# Reading the interface between an antibody Fv and a DUF6957 protein

The starting design is an antibody Fv that sits against helices and loops of a DUF6957 domain-containing protein from Pseudomonas. All structures and binding outcomes here are computed predictions, not laboratory measurements.

Target: MKKSNVTDTELLGDLFYGAAHIVGGSRLADDELISVASDTFKERHFCVVRHWMLLDVLPPPSIEQDIKAQGLETTILFAQLMVFDSQNKHRPGESVLSGYQRDLDGCIFESKDTLYILAGRGARKHVSVPAVAALHEYLLGLVK

Starting design: VH: QITLKESGPTLVKPTQTLTLTCTFSGFGHKFSIVDVSWIRQPPGKALEWLASIDYEGLEFYNPSLKSRLTVTKDTSKNQVVLTMTNMDPVDTATYYCARDMLFLFLYWGQGTLVTVSS VL: DIQMTQSPSSLSTSVGDRVTITCRASQDIDKYLAWYQQKPGKAPKLLIYDADKLASGVASRFSGSGSGTDFTFTISSLQPEDVATYFCQQYYSLPPTFGQGTKLEIK

Folding the sequences together gives this model.
């Protein structure tokens, strides 16, 4: 049987439920995280998220180098639960997907324009480009 | 299904600036995670990638054309705008916008023919 | 820039025949190759990605193979609706580049 015909359902199944490395985040309660982040980051856009995954995207090495030349890593954050958005761009309870990682320091994931405070336990895994494409389709409401 | 549509002038004079807009439709409320590329096809020639912009505004340009290209995004309007300066008759082509995933072009707009002539 | 060379430039064959189109890259692009179908007056449609993986909703008569520099696109049994121009495209490095196309016609 040819393995080249993996469906979007199979890709999403592996992404959501497949093996991953467990990673710790902040142990603070949500209200404490919001308070501390508000005081620390003030006018910066920040989000507090739970049930998160760090997705190390596996692009071609040359494309990875082009992204790194812009000061980024090919890691993105997916979180199933938005707890708080400092600028109300996302509603609480929504899923969220970040852009590429600019920095990861402790429990703070920084993308190009947003800080994500990683609350509680999460995961980290490598993902293929097609798996990220399937995730985008899912989040846009085009799949499942 | 996501639908992309190109709009802008169909006739441009040499030396003028071309501005094209890609508008997205057919999506849920989370449309902001769409990455877009611009690709053109001169009559009878191969497709040529121009520029890309991701949903957070990270920009990529074809090095051969970078000095003439600007790509921008207006998330509130679900639009991406391409600006190409100093147009020349050799730039006559059909211009497409496409939904992009790390330079794999998943869905394409219908395209718009831009003719550059006096 | 990575040059993509397709062969043949045009092809005329009969319904039910097996069609083979090749694409050669000027350097090793691993598996990072896509195939598109473009019907007259229409936008390109993605058929194959990662050299051999079928895009969602694409008929199983379409397939791809190869890695490195030499790639093959196959239609196992040509149907009337397959009249189109077919393009390969590499996404191994920037700028992504396309083959010149293969125009497929029915005798």
């Amino acid at each position: 049987m040819k393995k080249s015909n993996v469906t979007d359902t199979e890709l999403l199944g592996d992404l959501f439920y497949g093996a991953a490395h467990i990673v710790g985040g902040s142990r603070l309660a949500d209200d404490e995280l919001i308070s501390v982040a508000s005081d620390t980051f003030k006018e910066r856009h920040f989000c507090v998220v739970r049930h998160w995954m760090l997705l190390d995207v596996l692009p071609p090495p040359s494309i990875e180098q082009d992204i790194k030349a812009q000061g980024l890593e090919t890691t993105i954050l997916f979180a199933q639960l938005m707890v708080f958005d400092s600028q109300n761009k996302h509603r609480p309870g929504e899923s969220v997907l970040s852009g590429y990682q600019r920095d990861l320091d402790g429990c703070i994931f920084e993308s190009k324009d947003t800080l994500y405070i990683l609350a509680g336990r999460g995961a980290r895994k490598h993902v293929s480009v097609p798996a990220v494409a399937a995730l985008h389709e899912y989040l846009l409401g085009l799949v499942k | 299904q996501i639908t992309l549509k190109e709009s802008g002038p169909t006739l441009v004079k040499p030396t003028q600036t071309l501005t094209l807009t890609c508008t997205f439709s057919g999506f849920g409320h989370k449309f902001s995670i769409v990455d877009v590329s611009w690709i053109r096809q001169p009559p009878g020639k191969a497709l040529e990638w121009l520029a890309s912009i991701d949903y957070e505004g990270l920009e990529f340009y074809n090095p051969s054309l970078k000095s003439r290209l600007t790509v921008t995004k207006d998330t509130s309007k679900n639009q991406v705008v391409l600006t190409m300066t100093n147009m020349d008759p050799v730039d006559t082509a059909t211009y497409y916008c496409a939904r992009d995933m790390l330079f794999l072009f998943l869905y394409w707009g219908q395209g718009t023919l831009v003719t550059v002539s006096s | 820039d990575i040059q993509m060379t397709q062969s043949p430039s045009s092809l005329s064959t009969s319904v039910g025949d097996r069609v083979t189109i090749t694409c050669r890259a000027s350097q090793d692009i691993d598996k990072y190759l896509a195939w598109y179908q473009q019907k007259p007056g229409k936008a390109p449609k993605l058929l194959i990605y990662d050299a051999d993986k079928l895009a969602s909703g694409v008929a199983s008569r379409f397939s791809g193979s190869g890695s490195g520099t030499d790639f093959t696109f196959t239609i196992s049994s040509l149907q009337p609706e397959d009249v189109a121009t077919y393009f390969c495209q590499q996404y191994y490095s920037l700028p992504p580049t396309f083959g010149q196309g293969t125009k497929l016609e029915i005798k």

Numbering runs sequentially along each chain. Binder residues are marked VH or VL, and unmarked residues are the target's.

In CDR-H1, VH Ile33 and VH Val34 rest on Leu140. CDR-H2 hydrogen-bonds to target loops through VH Tyr55 and VH Glu56, while VH Leu58 lies against Gln70, Leu72 and Tyr100. In CDR-H3, VH Met101 covers Val132, Ala133 and His136, and VH Arg99 forms a salt bridge with Glu137. The light chain touches Pro60, Asp66 and Pro130.

## 1. Mutations in CDR-H1 and CDR-L3

When VH Lys30 to His, VL Tyr91 to Phe and VL Leu94 to Asn enter the starting design, predicted binding is greatly weakened. The first two positions only graze the target, before and after. VL Asn94 replaces packing against Asp66 with a hydrogen bond, and further bonds appear elsewhere, to His136 and Ser62. These contacts do not explain so large a loss.

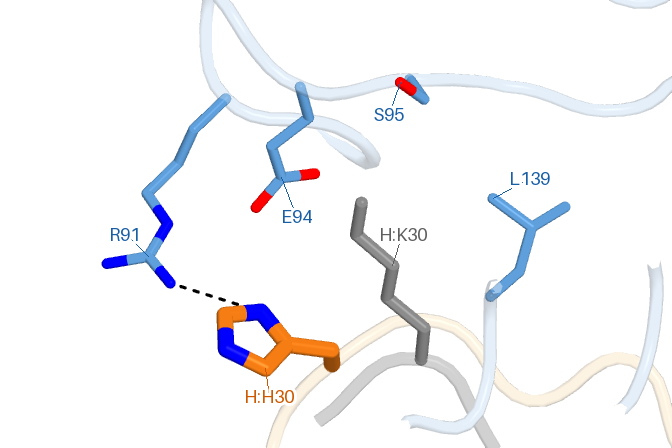
VH Lys30 to His near Arg91, Glu94 and Leu139, with the old side chain gray, the new orange and target residues blue. The close-ups each come from a single predicted structure, whose polar contacts are dashed; some don't hold up in repeat predictions, and the text doesn't count them.

## 2. Proline in CDR-H1

VH Gly28 to Pro is predicted to be neutral for binding. Proline keeps glycine's faint contact with Leu140 and also brushes Gly141, while VH Ile2 loses its packing against Leu140. Its ring restricts the backbone, with no evident benefit here.

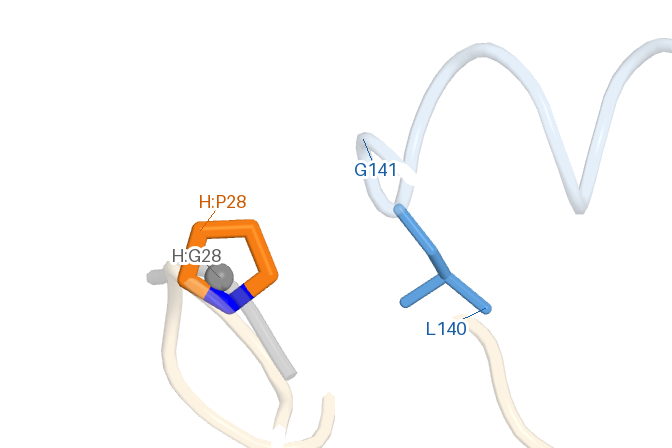
VH Gly28 to Pro beside Leu140 and Gly141.

## 3. Across the heavy-chain loops

Adding VH Lys30 to Met, VH Glu56 to Leu and VH Met101 to Trp is expected to make binding much weaker. The variant cannot be placed reliably, so only the old contacts offer clues. Leucine cannot reproduce the hydrogen bonds from VH Glu56 to Ser111 and the Lys112 backbone, and tryptophan may crowd the helix around Ala133.

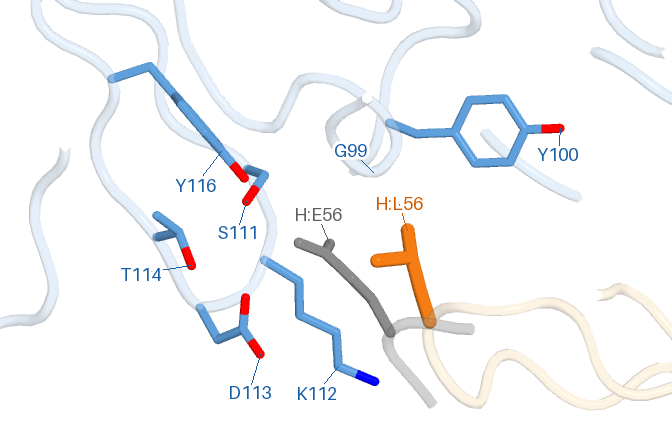
VH Glu56 to Leu with Gly99, Ser111, Lys112 and Asp113.

## 4. Histidine in CDR-H2

The VH Tyr55 to His variant is classed as neutral in predicted affinity. Histidine preserves the hydrogen bonds to the backbone of Ser98 and Gly99 and adds one to that of Leu97. Losses elsewhere may offset this: VH Ile33 no longer lies against His136, and VH Glu59 loses its bond to Gln70.

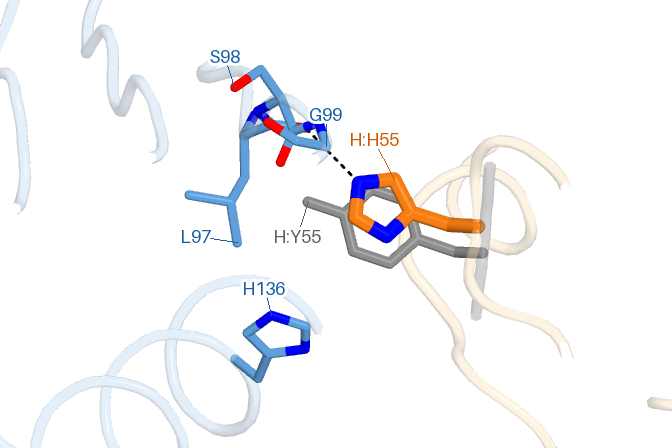
VH Tyr55 to His alongside Leu97, Ser98 and Gly99.

## 5. Mutations in CDR-H3 and CDR-L1

When VH Leu102 to Met, VH Leu106 to Ile and VL Tyr32 to Ile are introduced, modelled binding falls sharply. VH Met102 reaches Tyr100 as well as Val129, and VH Ile106 remains peripheral. However, VL Ile32 only skims Pro60, and VH Met101 loses Val132. Aromatic rings stack well on proline, so removing the tyrosine may contribute.

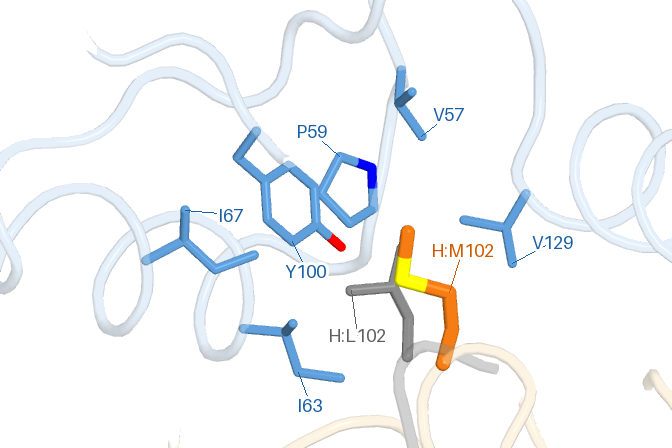
VH Leu102 to Met among Ile63, Tyr100 and Val129.

## 6. Larger aromatic rings

VH His29 to Tyr with VL Tyr49 to Trp is unfavorable for predicted binding. VH residue 29 stays marginal near Glu94, and the tryptophan rests on Pro130 as tyrosine did. VH Arg99 gains a hydrogen bond to His136 while VH Glu59 loses one to Gln70, leaving no clear cause.

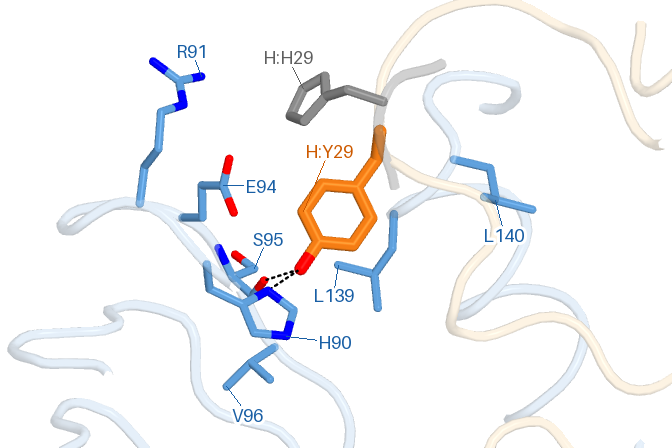
VH His29 to Tyr near Arg91 and Glu94.

## 7. A pair in CDR-H2

Adding VH Glu56 to His and VH Leu58 to Asp should, by prediction, weaken binding greatly. No dependable bound structure emerges. Histidine may miss glutamate's hydrogen bonds, and aspartate puts a charge where leucine covered Leu72 and Tyr100. Shielding a charge from water is usually costly.

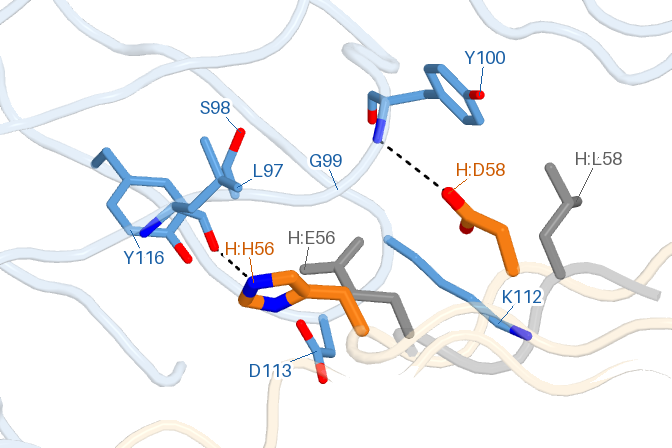
VH Glu56 to His and VH Leu58 to Asp with Tyr100, Lys112 and Asp113.

## 8. Mutations in CDR-H2 and CDR-H3

The variant with VH Leu58 to Phe and VH Met101 to Asn is computed to be strongly affinity-reducing. Its placement is uncertain. The rigid ring may not fit leucine's space beside Leu72, and polar asparagine seems a poor partner for Val132 and Ala133.

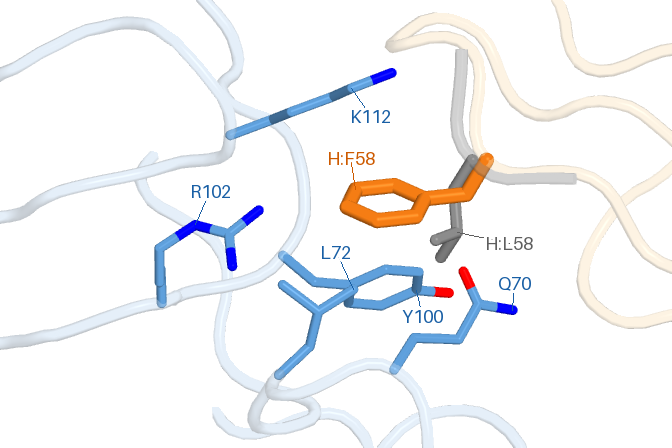
VH Leu58 to Phe beside Gln70, Leu72 and Tyr100.

## 9. Mutations in CDR-H1, CDR-H3 and CDR-L2

When VH His29 to Leu, VH Met101 to Gly and VL Ala55 to Gln are introduced, predicted binding is much weaker. There is no trustworthy model of the complex. Of the original residues, only VH Met101 made substantial contact, so glycine, which removes that packing and loosens the backbone, is a plausible but unproven cause.

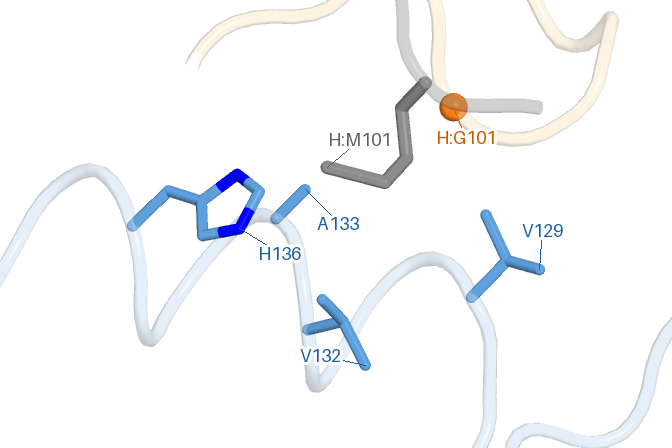
VH Met101 to Gly opposite Val132, Ala133 and His136.

## 10. Aspartate in CDR-L3

VL Tyr92 to Asp is favorable for predicted binding. Both side chains only brush Pro60, Ser62 and Ile63, and a faint contact with Pro61 disappears. No new interaction explains the gain, though a small, well-solvated residue may suit this edge of the interface. This variant replaces the starting design as the best design so far.

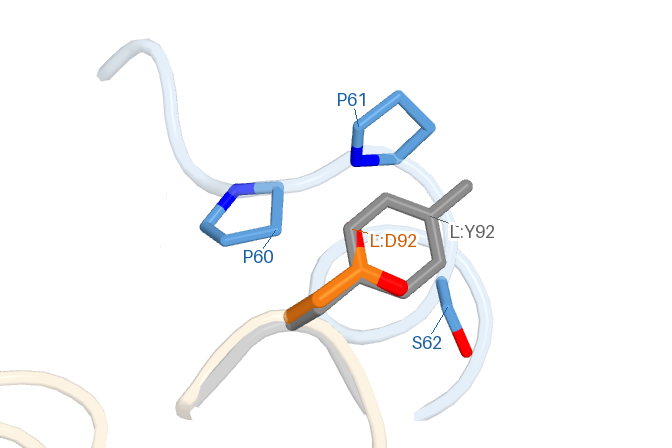
VL Tyr92 to Asp near Pro60, Pro61 and Ser62.

## 11. Arginine in CDR-H1

Adding VH Lys30 to Arg to the best design so far is expected to leave binding about the same. Lysine has no consistent partner, whereas arginine forms a salt bridge with Glu94 and hydrogen-bonds to the backbone of Ser95 and Leu139. These bonds may only repay the cost of displacing water. The variant is set aside.

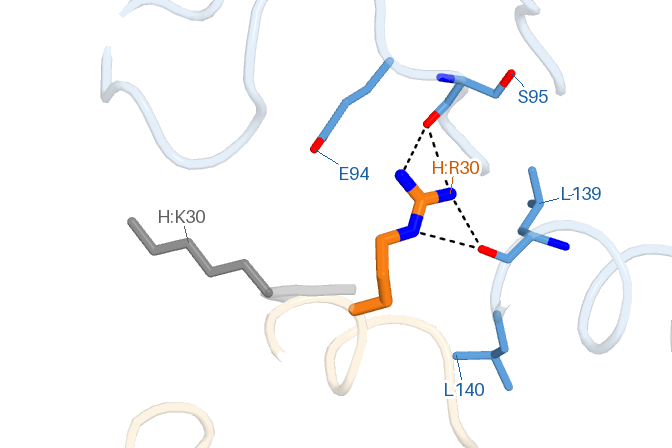
VH Lys30 to Arg with Glu94, Ser95 and Leu139, the old binder overlaid on the new pose.

## 12. Mutations in CDR-H1 and CDR-H3

The combination of VH Gly28 to Pro, VH Lys30 to Arg and VH Met101 to Val is predicted to be affinity-enhancing. VH Pro28 still only grazes Leu140, and VH Arg30 now bonds to the Lys89 backbone. Valine keeps Ala133 and His136 but gives up Val129 and Val132, while VH Tyr55 loses its bond to Gly99.

The first two mutations were each neutral alone, which hints at a role for the compact, nonpolar valine, but the three may act jointly. All are carried forward.

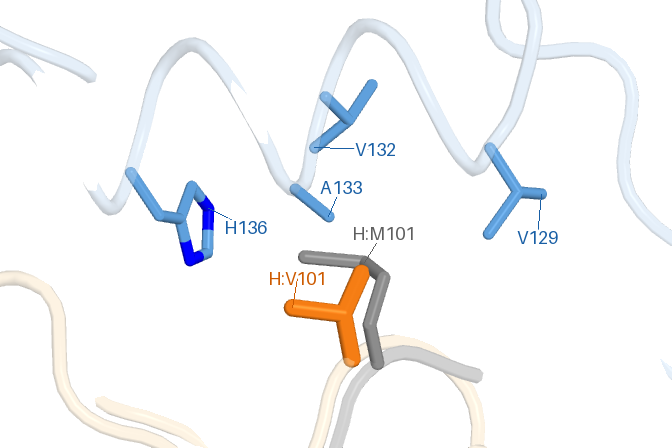
VH Met101 to Val facing Val129, Val132, Ala133 and His136.

## 13. Mutations in CDR-H1 and CDR-H2

When VH Ile33 to Glu, VH Glu56 to Asn and VH Leu58 to Tyr enter the best design so far, computed binding drops steeply. The variant has no reliable pose. Glutamate probably suits the largely nonpolar patch of Leu97, His136, Leu139 and Leu140 less well than isoleucine. Asparagine may also fall short of Ser111, and tyrosine may crowd Leu72.

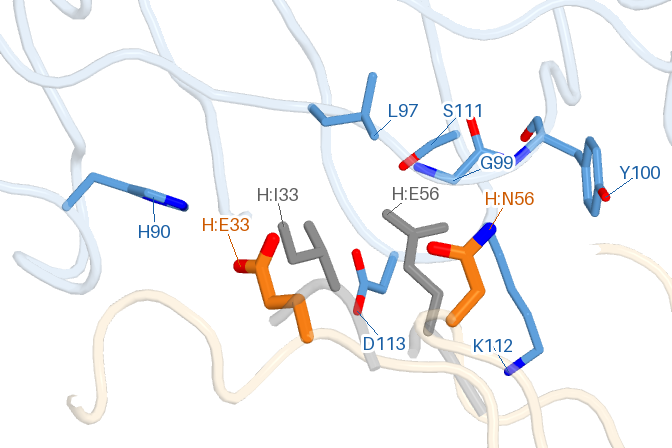
VH Glu56 to Asn and VH Ile33 to Glu with Leu97, Ser111 and Lys112, the variant overlaid on the earlier design's pose.

## 14. Mutations in CDR-H2 and CDR-L3

Together, VH Tyr55 to His, VL Asp92 to Glu and VL Ser93 to Ala are neutral for modelled binding. Histidine again adds a bond to the Leu97 backbone but loses packing against Gly99. The longer VL Glu92 hydrogen-bonds to Ser62, VL Ala93 stays peripheral, and VH Val101 reaches Val132. The extra contacts bring no net gain, and the mutations are not kept.

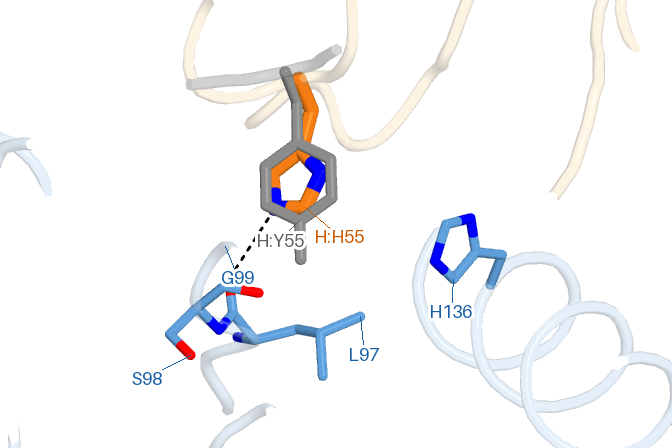
VH Tyr55 to His with Leu97, Ser98, Gly99 and His136.

## 15. Hydroxyl side chains in CDR-H1

Adding VH His29 to Ser and VH Phe31 to Thr is expected to make binding tighter. Neither old residue touches the target consistently. VH Ser29 hydrogen-bonds to the Leu139 backbone and settles against Leu140 with a backbone-to-backbone bond, while VH Thr31 skims His90 and Leu140.

VH Phe27 takes over Leu142 from VH Ile2, VH Pro28 meets Gly141, and VL Leu54 bonds to Asn5, although VH Glu56 loses its bond to Gly99. Smaller side chains may let CDR-H1 sit closer. Both mutations are kept.

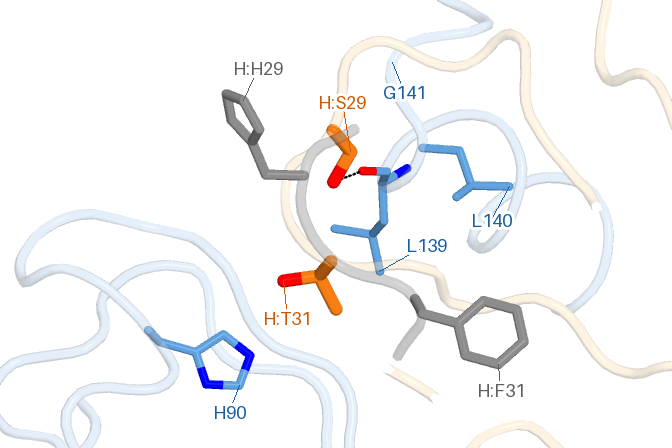
VH His29 to Ser and VH Phe31 to Thr near His90, Leu139 and Leu140, the old binder overlaid on the new pose.

## The resulting design

Variant 15 is the best overall, with a confidently modelled interface and far better predicted binding than the start. It carries VH Pro28, VH Ser29, VH Arg30, VH Thr31, VH Val101 and VL Asp92.

Final design: VH: QITLKESGPTLVKPTQTLTLTCTFSGFPSRTSIVDVSWIRQPPGKALEWLASIDYEGLEFYNPSLKSRLTVTKDTSKNQVVLTMTNMDPVDTATYYCARDVLFLFLYWGQGTLVTVSS VL: DIQMTQSPSSLSTSVGDRVTITCRASQDIDKYLAWYQQKPGKAPKLLIYDADKLASGVASRFSGSGSGTDFTFTISSLQPEDVATYFCQQYDSLPPTFGQGTKLEIK

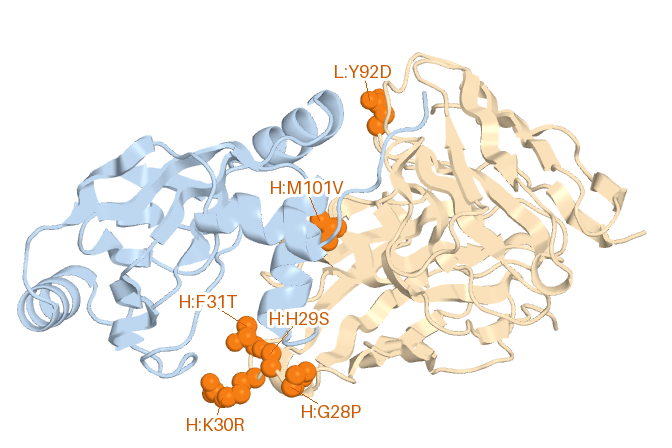
The final complex, with the target pale blue, the binder pale orange and side chains that differ from the start as orange spheres.

## What this target wants

The predictions favor moderately sized nonpolar side chains along the stretch from Val129 to Leu140, supplied by VH Ile33, VH Val34, VH Val101 and VH Leu102, with VH Arg99 pairing with Glu137. In CDR-H2 they favor a hydrogen-bonding ring at VH 55, glutamate at VH 56 and leucine at VH 58. VL Tyr32 and VL Tyr49 cover the target's Pro60 and Pro130. At the edges, they favor small hydroxyl residues at VH 29 and VH 31 together, and an acidic residue at VL 92.

They disfavor variants that charge VH 33, replace VH Glu56, put charge or aromatic bulk at VH 58, or place tryptophan, asparagine or glycine at VH 101. Each of these changes came with other mutations, so individual blame remains an inference. Extra hydrogen bonds alone are no assurance of tighter predicted binding.